# Designing a nanobody against a Legionella TIGR02444 family protein

The target is a TIGR02444 family protein from Legionella, possibly a single domain of it.

Target sequence: MINELTNPFWDYSLTLYAHEEVRQLCLDLQDSYNANVNIVLWCCWYAAEKGLVSQELLQQILMHNTPWHQHVTCQLRHARQWLKKNQSNELVEPYGQQILQLEITSEAFQQKQLYELSLAQKKTNHNHNKVEAARVNLECYFATLATKVSKHHWHLTTTILLSKME

Starting nanobody, numbered sequentially along the chain: QVQLVESGGALVQPGGSLRLSCAASGFTISSATVRWYRQAPGKEREWVAGMNNPGNIISYEDSVKGRFTISRDDARNTVYLQMNSLKPEDTAVYYCNVYYRGEYWGQGTQVTVSS

Co-folded model of the target and the binder:
Amino acid sequence: MINELTNPFWDYSLTLYAHEEVRQLCLDLQDSYNANVNIVLWCCWYAAEKGLVSQELLQQILMHNTPWHQHVTCQLRHARQWLKKNQSNELVEPYGQQILQLEITSEAFQQKQLYELSLAQKKTNHNHNKVEAARVNLECYFATLATKVSKHHWHLTTTILLSKME
Amino acid sequence: QVQLVESGGALVQPGGSLRLSCAASGFTISSATVRWYRQAPGKEREWVAGMNNPGNIISYEDSVKGRFTISRDDARNTVYLQMNSLKPEDTAVYYCNVYYRGEYWGQGTQVTVSS
Repeated sequence: MINELTNPFWDYSLTLYAHEEVRQLCLDLQDSYNANVNIVLWCCWYAAEKGLVSQELLQQILMHNTPWHQHVTCQLRHARQWLKKNQSNELVEPYGQQILQLEITSEAFQQKQLYELSLAQKKTNHNHNKVEAARVNLECYFATLATKVSKHHWHLTTTILLSKME
Repeated sequence: QVQLVESGGALVQPGGSLRLSCAASGFTISSATVRWYRQAPGKEREWVAGMNNPGNIISYEDSVKGRFTISRDDARNTVYLQMNSLKPEDTAVYYCNVYYRGEYWGQGTQVTVSS
């Protein structure tokens, strides 16, 4: 099943997520701002492949992706985390691992959707620095979050995530 | 064309309650991220509460958690901030902030908590 969902954006995401500091930054953004890590990584990938995210595309992304993220991915994550905290024993641990695999597959569905929406878009500008384009794309996404991203987390995003895009 | 008009600011006693309103025009509030900020005299504007697009995530600054409630009335195209158990340190100009294809601010409404 996961092999049927893989795509260039998924492969890109695995490359970035191989860095522990990127994983930790993404967890911090998720925990502090309820950021969707798939959209964070997509902002970077889209910058490299297409350029700047339009406001119209961002609105489409939020409308179509949020229900799946909220009702599937986040619920699986919540269940797995509750089991890890409250029911960690030899009988339950394999069940938690099965939920983790479903959670990962649910993120792959999100990334496939983001990838497919991106295919419909024209490249905006080949002359832009891809790191600067990613910064602008992230500014647009972070502006949609309920909590404003702090200067501290912007500094970490720049030094940890954007620095890996060379 | 996007306009935000805050109202409901007043002078209240400590422990009192107040509801602020932010009436939006030029866009549909349910398609936007909405936030409340406040600015006390001589201080920087600080984030107070927020509701994301599409409205399933609500967050509060620690000092107001449990006392303030952000809400949205899509039929009236209006965002509210219900403020309970008000304290003197809540005295500030309160601003509605919206992200909808760009960031927009209202002009603010004064809340004064004084005995």

All the structures and binding outcomes here come from computation, and none has been measured.

## 1. Gly50→Ser

This substitution adds a small polar side chain to the binder's CDR2. The starting design, our baseline, has no reliable placement on the target, so Gly50 has no known partners. Predicted binding is reduced. The variant's placement is uncertain too, leaving no contacts to explain the drop.

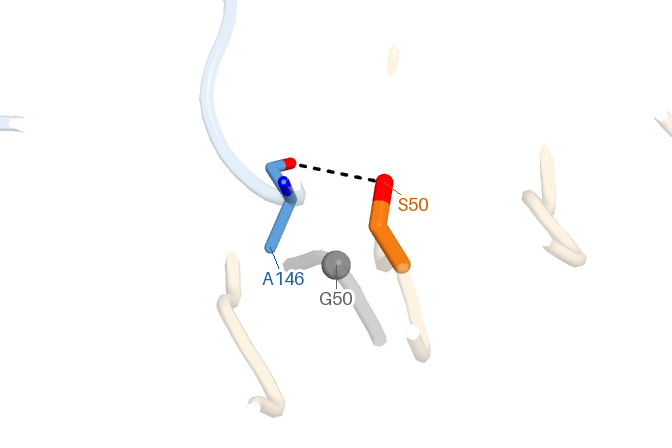
Gly50→Ser near target Ala146, with the old side chain in gray, the new one in orange and target residues in blue. Dashes in these pictures mark polar contacts in a single prediction; a bond that most other predictions lack is treated as absent in the text.

## 2. Gly55→Tyr + Asn56→Asp

Two CDR2 residues without established contacts give way to an aromatic ring and a negative charge. Computed binding goes down. The nanobody still finds no definite position, and the effects of the substitutions cannot be separated.

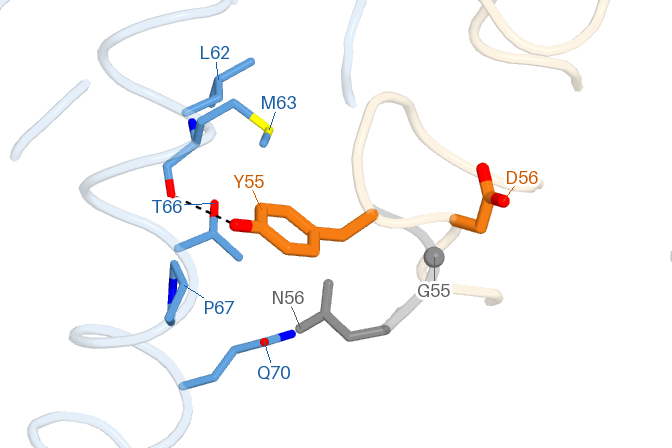
Gly55→Tyr + Asn56→Asp with target Leu62, Met63, Thr66, Pro67 and Gln70.

## 3. Tyr99→Leu + Gly102→Asn

In CDR3, where contacts are also unknown, a ring becomes aliphatic and a flexible glycine gains an amide. The pair reduces predicted binding. Without a trustworthy pose, the cause stays open.

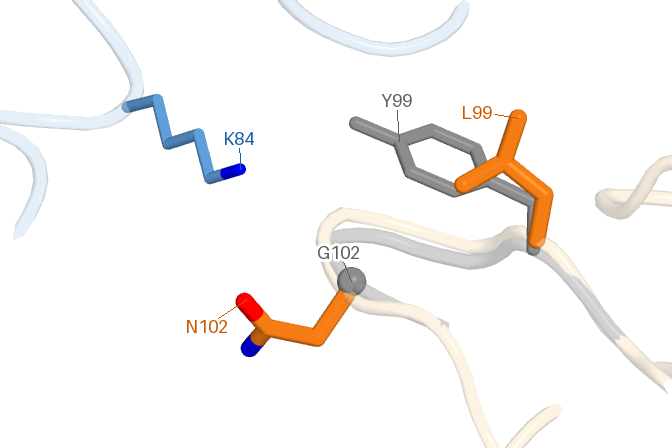
Tyr99→Leu + Gly102→Asn, superimposed on the baseline, with target Lys84.

## 4. Asn56→Asp

Binder Asn56, with no assigned partner, now takes the negative charge alone. Predicted binding is essentially unchanged and the pose remains unsettled, so the baseline stays. This hints that the drop in design 2 involved the tyrosine, alone or in combination.

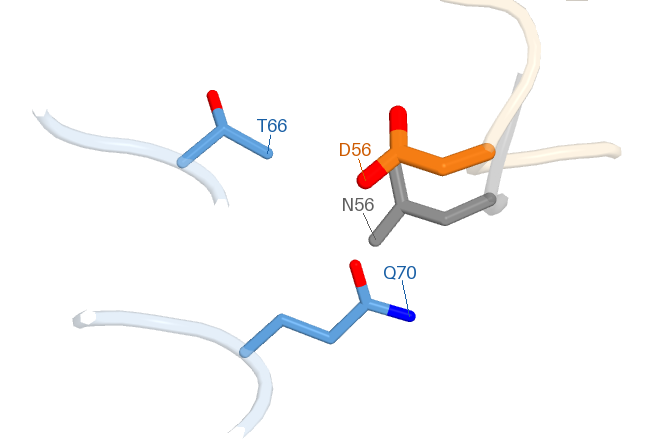
Asn56→Asp beside target Thr66 and Gln70.

## 5. Tyr99→Leu + Tyr100→Trp

Of these neighboring CDR3 tyrosines, neither with known contacts, one shrinks and the other grows. Computed binding goes down, again with no dependable pose. Design 3 shares Leu99, but neither design isolates it.

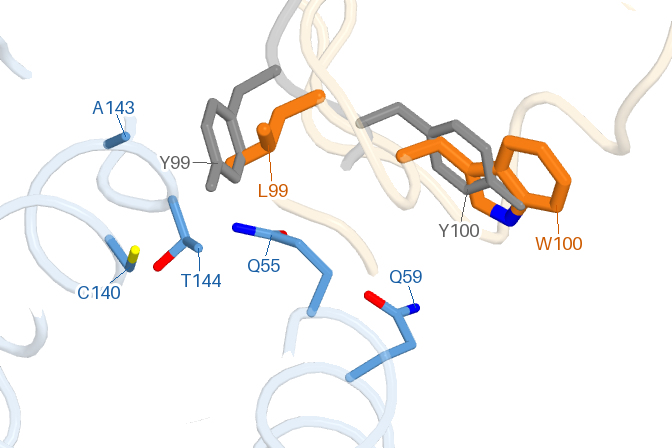
Tyr99→Leu + Tyr100→Trp with target Gln55, Gln59, Cys140, Ala143 and Thr144.

## 6. Pro54→Ile + Arg101→Tyr

A CDR2 proline becomes a branched hydrophobic residue, and a CDR3 arginine becomes a neutral aromatic one. Neither original has defined contacts. Predicted binding is greatly improved, and this design becomes the baseline.

A confident pose appears. Binder Ile54 rests against target Thr66, Gln70 and His71, while binder Tyr101 lies on target Glu56 and Gln59 and hydrogen-bonds to Gln59 through its own backbone. Both may offer better packing surfaces for this helical region, though their shares of the gain are unknown.

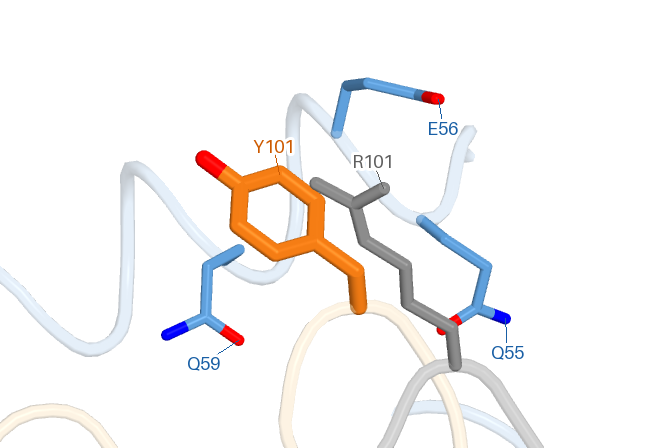
Arg101→Tyr with target Gln55, Glu56 and Gln59.

## 7. Tyr99→Asn

In the new baseline, binder Tyr99 hydrogen-bonds to target Gln55 and packs against Gln55, Leu58, Leu62 and Thr144. With asparagine there, computed binding goes down sharply and the pose becomes uncertain. An amide can still form hydrogen bonds, but it probably lacks the reach and surface to bridge these separate stretches of the target.

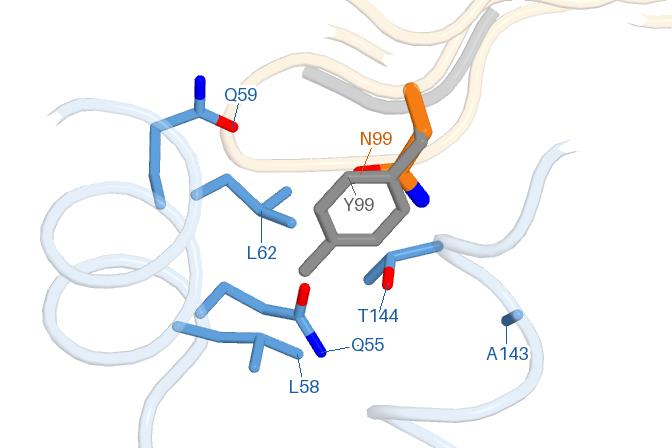
Tyr99→Asn, superimposed on the baseline, with target Gln55, Leu58, Gln59, Leu62, Ala143 and Thr144.

## 8. Arg35→Leu + Tyr101→Thr

Arg35, in the binder's CDR1, hydrogen-bonds to the backbone of target Ala143 and Leu145 and touches Ala146. Binder Tyr101 covers target Glu56 and Gln59. Predicted binding is greatly reduced, and no clear pose survives. Leucine's side chain cannot donate hydrogen bonds and threonine offers less packing surface, so either could be responsible.

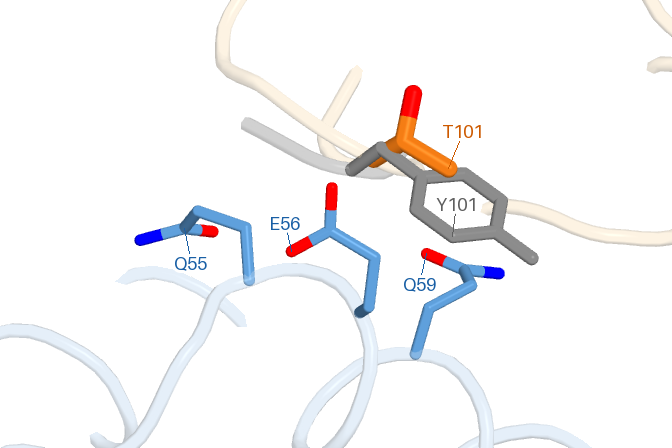
Tyr101→Thr, superimposed on the baseline, with target Gln55, Glu56 and Gln59.

## 9. Thr33→Leu + Ile54→Leu

Binder Thr33, in CDR1, sits against target Thr144 and hydrogen-bonds to its backbone. Binder Ile54 touches target Thr66, Gln70 and His71. Computed binding goes down steeply, and the placement is no longer reliable. Losing the threonine hydroxyl is a plausible cause, but the altered branching at position 54 may contribute.

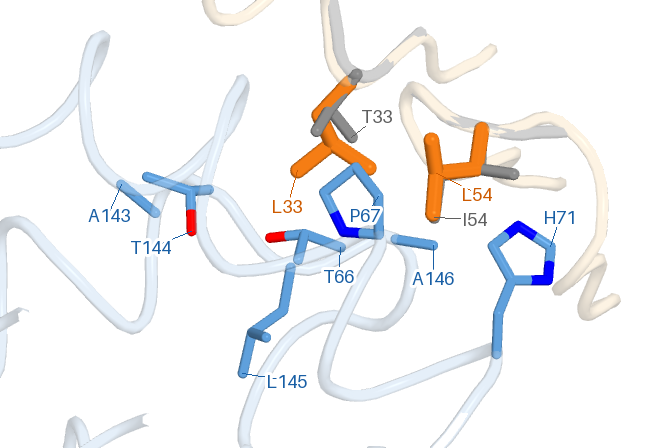
Thr33→Leu + Ile54→Leu, superimposed on the baseline, with target Thr66, Pro67, His71 and Ala143 through Ala146.

## 10. Tyr99→Glu

An acid replaces the binder ring that spans target Gln55, Leu58, Leu62 and Thr144. The result is a large reduction in predicted binding.

The nanobody shifts, leaving its Glu99 against target Ala143. Binder Thr33 and Arg35 find new backbone partners, but binder Ser31, Trp47 and Ile54 lose contacts with target Gln59, Lys148 and Thr66, respectively. A carboxylate is likely a poor substitute for a ring on this leucine-lined patch.

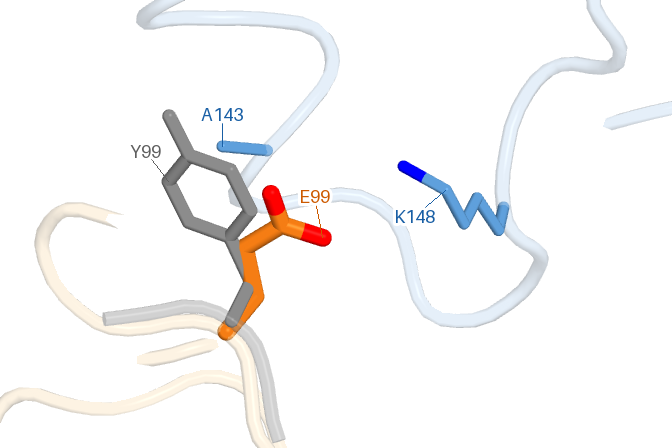
Tyr99→Glu, superimposed on the baseline, with target Ala143 and Lys148.

## 11. Ile54→His + Tyr99→Met

Binder Ile54, on target Thr66, Gln70 and His71, becomes a polar ring. Binder Tyr99, on the patch around target Leu58, becomes a flexible hydrophobic chain. Predicted binding is much reduced, with no settled pose. Methionine lacks tyrosine's flat face and hydroxyl, although histidine could also be at fault.

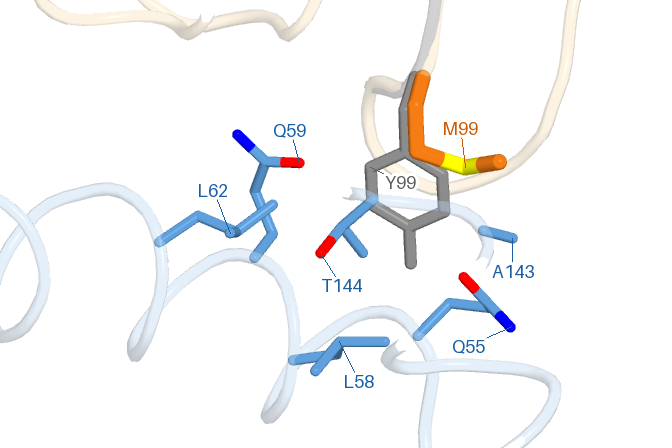
Tyr99→Met, superimposed on the baseline, with target Gln55, Leu58, Gln59, Leu62, Ala143 and Thr144.

## 12. Tyr99→Gly + Tyr101→Arg

These binder tyrosines together cover target Gln55, Glu56, Leu58, Gln59, Leu62 and Thr144. One loses its side chain and the other reverts to the starting residue. Computed binding goes far down, and the pose is lost. Removing both rings probably strips CDR3 of much of its packing, and any attraction between arginine and target Glu56 fails to compensate.

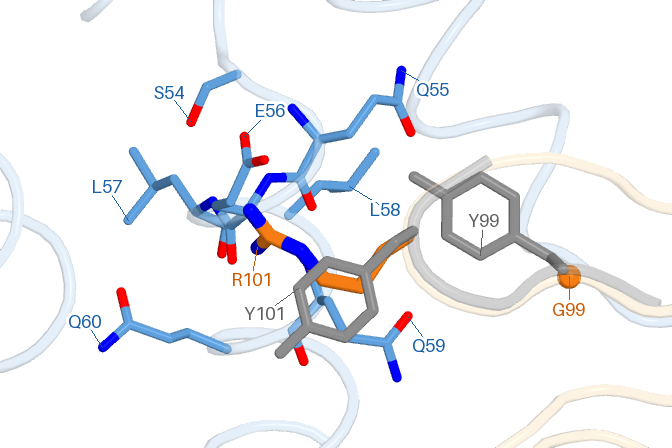
Tyr99→Gly + Tyr101→Arg, superimposed on the baseline, with target Ser54 through Gln60.

## 13. Ser31→Pro + Tyr99→Asn

The backbone of binder Ser31, in CDR1, hydrogen-bonds to target Gln59, while binder Tyr99 bonds to target Gln55 and packs nearby. Predicted binding is heavily reduced and the placement becomes doubtful. Asn99 alone did that in design 7, so we learn only that proline does not rescue it.

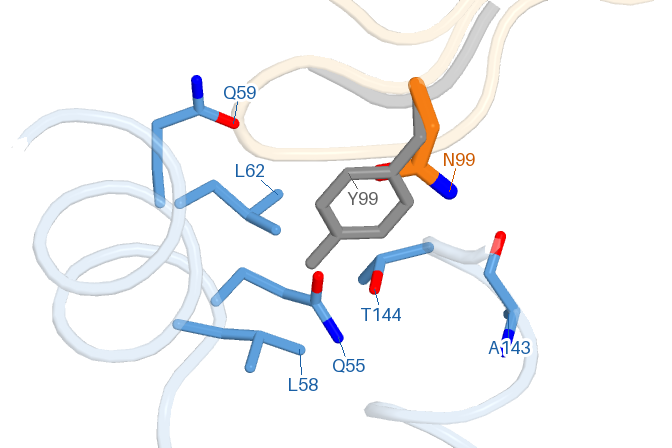
Tyr99→Asn, superimposed on the baseline, with target Gln55, Leu58, Gln59, Leu62, Ala143 and Thr144.

## 14. Tyr99→Thr

Threonine keeps a hydroxyl but drops the ring that binder Tyr99 lays against target Leu58, Leu62 and Thr144. Computed binding goes down by a wide margin, without a convincing pose. A hydroxyl so close to the backbone probably cannot reach target Gln55. Taken together, the variants here suggest that tyrosine's length, ring and polar tip work as a unit.

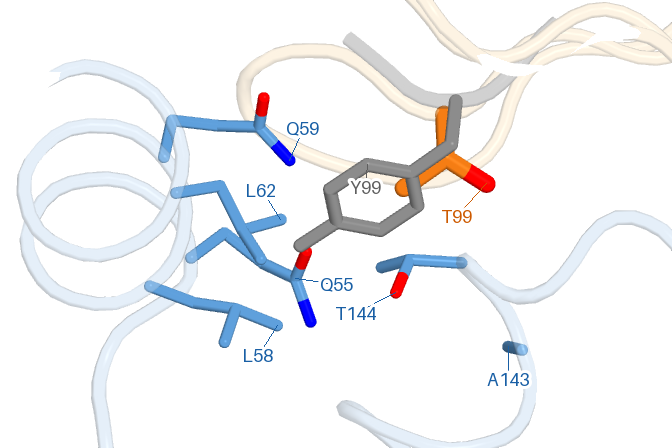
Tyr99→Thr with target Gln55, Leu58, Gln59, Leu62, Ala143 and Thr144.

## 15. Gly55→Gln

Binder Gly55, in CDR2, makes no consistent contact with the target. Glutamine improves predicted binding, and the baseline now carries Ile54, Gln55 and Tyr101.

The backbone of the new residue hydrogen-bonds to target Gln70. Binder Arg35 and Asn52 gain bonds to the backbone of target Phe142 and Thr144, respectively. Meanwhile, binder Ile54 and Ile57 leave target Gln70, and binder Tyr99 loses its packing on target Gln55. The benefit may come from reseating the loop more than from the new amide itself.

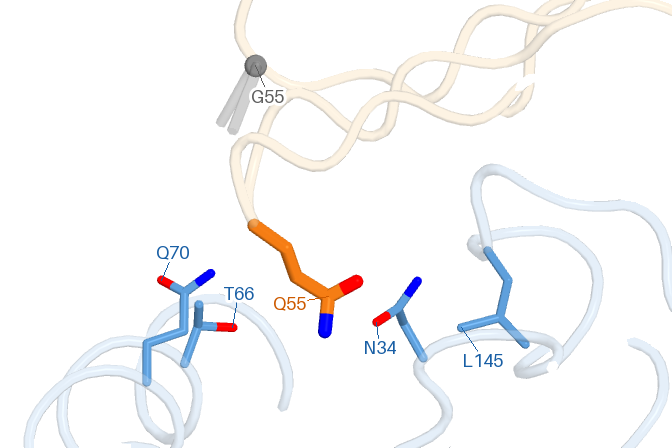
Gly55→Gln, superimposed on the previous baseline, with target Asn34, Thr66, Gln70 and Leu145.

## 16. Asn52→Asp + Ile58→Thr

In CDR2, binder Asn52 hydrogen-bonds to the backbone of target Thr144 and packs against Ala146, whereas binder Ile58 has no regular partner. Predicted binding is strongly reduced.

Binder Asp52 only grazes target Asn34 and Ala146, and binder Thr58 stays out of contact. Binder Ser31 and Gln55 also lose their backbone hydrogen bonds. Aspartate cannot donate to a backbone carbonyl as asparagine can, which makes it the likelier cause, though an indirect effect of Thr58 remains possible.

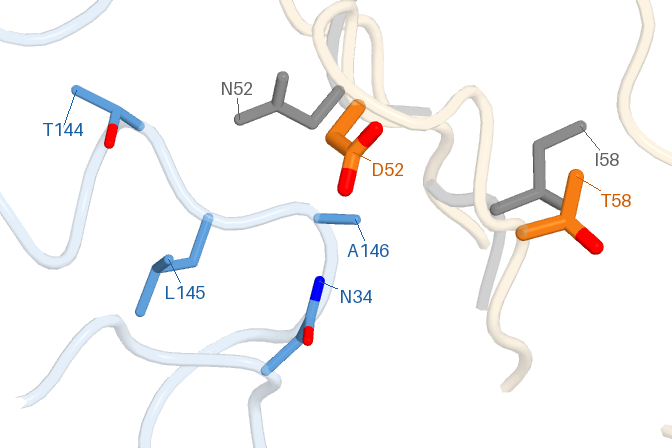
Asn52→Asp + Ile58→Thr with target Asn34, Thr144, Leu145 and Ala146.

## 17. Ile54→Leu

Binder Ile54 now nestles against target Leu62, Met63 and Thr66, and leucine changes only where the side chain branches. Computed binding goes down.

Leu54 sits farther along the helix, on target Thr66 and Pro67. Binder Asn56 gains a hydrogen bond to target Gln70, but binder Arg35 and Asn52 lose theirs to the backbone of target Phe142 and Thr144. Shape appears to matter here, since an equally hydrophobic isomer unsettles the surrounding interface.

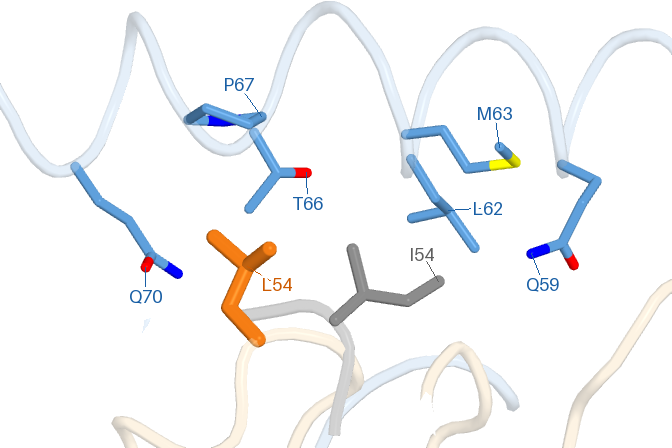
Ile54→Leu with target Gln59, Leu62, Met63, Thr66, Pro67 and Gln70.

## 18. Arg35→Lys + Tyr101→Leu

Binder Arg35 hydrogen-bonds to the backbone of target Phe142 and Leu145 and touches Ala143 and Lys148. Binder Tyr101 lies across target Gln55, Glu56 and Gln59. Predicted binding is improved, and both substitutions are kept.

Binder Lys35 bonds to the backbone of target Ala143 and Leu145 and packs on Ala146, while binder Leu101 keeps the tyrosine's packing partners. Binder Ser59 gains contact with target Ala146, and binder Tyr99 with target Cys140. Unlike design 8, this pair preserves a donor at 35 and a sizable side chain at 101. Slimmer residues may allow a closer fit, but neither substitution was tested alone.

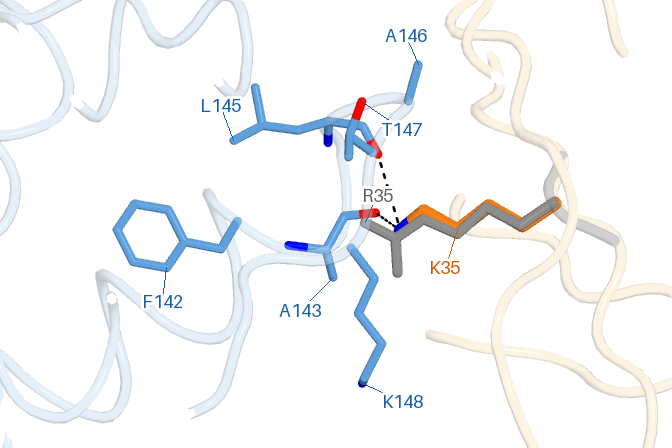
Arg35→Lys with target Phe142, Ala143 and Leu145 through Lys148.

## What this target wants from a binder

Design 18 is the best overall, with a confident interface and predicted binding greatly improved over the start. It carries Arg35→Lys + Pro54→Ile + Gly55→Gln + Arg101→Leu.

Final sequence: QVQLVESGGALVQPGGSLRLSCAASGFTISSATVKWYRQAPGKEREWVAGMNNIQNIISYEDSVKGRFTISRDDARNTVYLQMNSLKPEDTAVYYCNVYYLGEYWGQGTQVTVSS

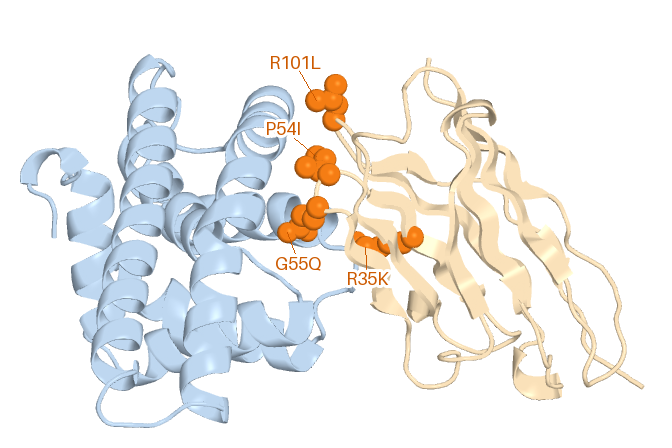
The final complex, with the target in pale blue, the binder in pale orange and side chains that differ from the start as orange spheres.

Along the target's helical face, the predictions favor well-shaped, uncharged side chains. Binder Tyr99 has the strongest support, hydrogen-bonding to target Gln55 and packing on Cys140, Ala143 and Thr144. Binder position 54 prefers isoleucine against target Leu62, Met63 and Thr66, and position 101 takes leucine or tyrosine over target Glu56 and Gln59. Glutamine suits binder position 55, where it reaches target Asn34, Thr66 and Gln70.

At the target's exposed backbone from Ala143 to Ala146, the predictions favor hydrogen-bonding side chains: binder Thr33, Lys35, Trp47 and Asn52. The binder's framework also packs Tyr37 against target Lys148 and pairs Glu44 with target Lys151 in a salt bridge, though these residues and Trp47 were never varied.

The predictions argue against replacing binder Tyr99, especially with a small polar or acidic residue, and against leucine at 54. On the less certain evidence of paired substitutions, they also disfavor removing the donors at binder positions 33, 35 and 52, or putting threonine or arginine at 101.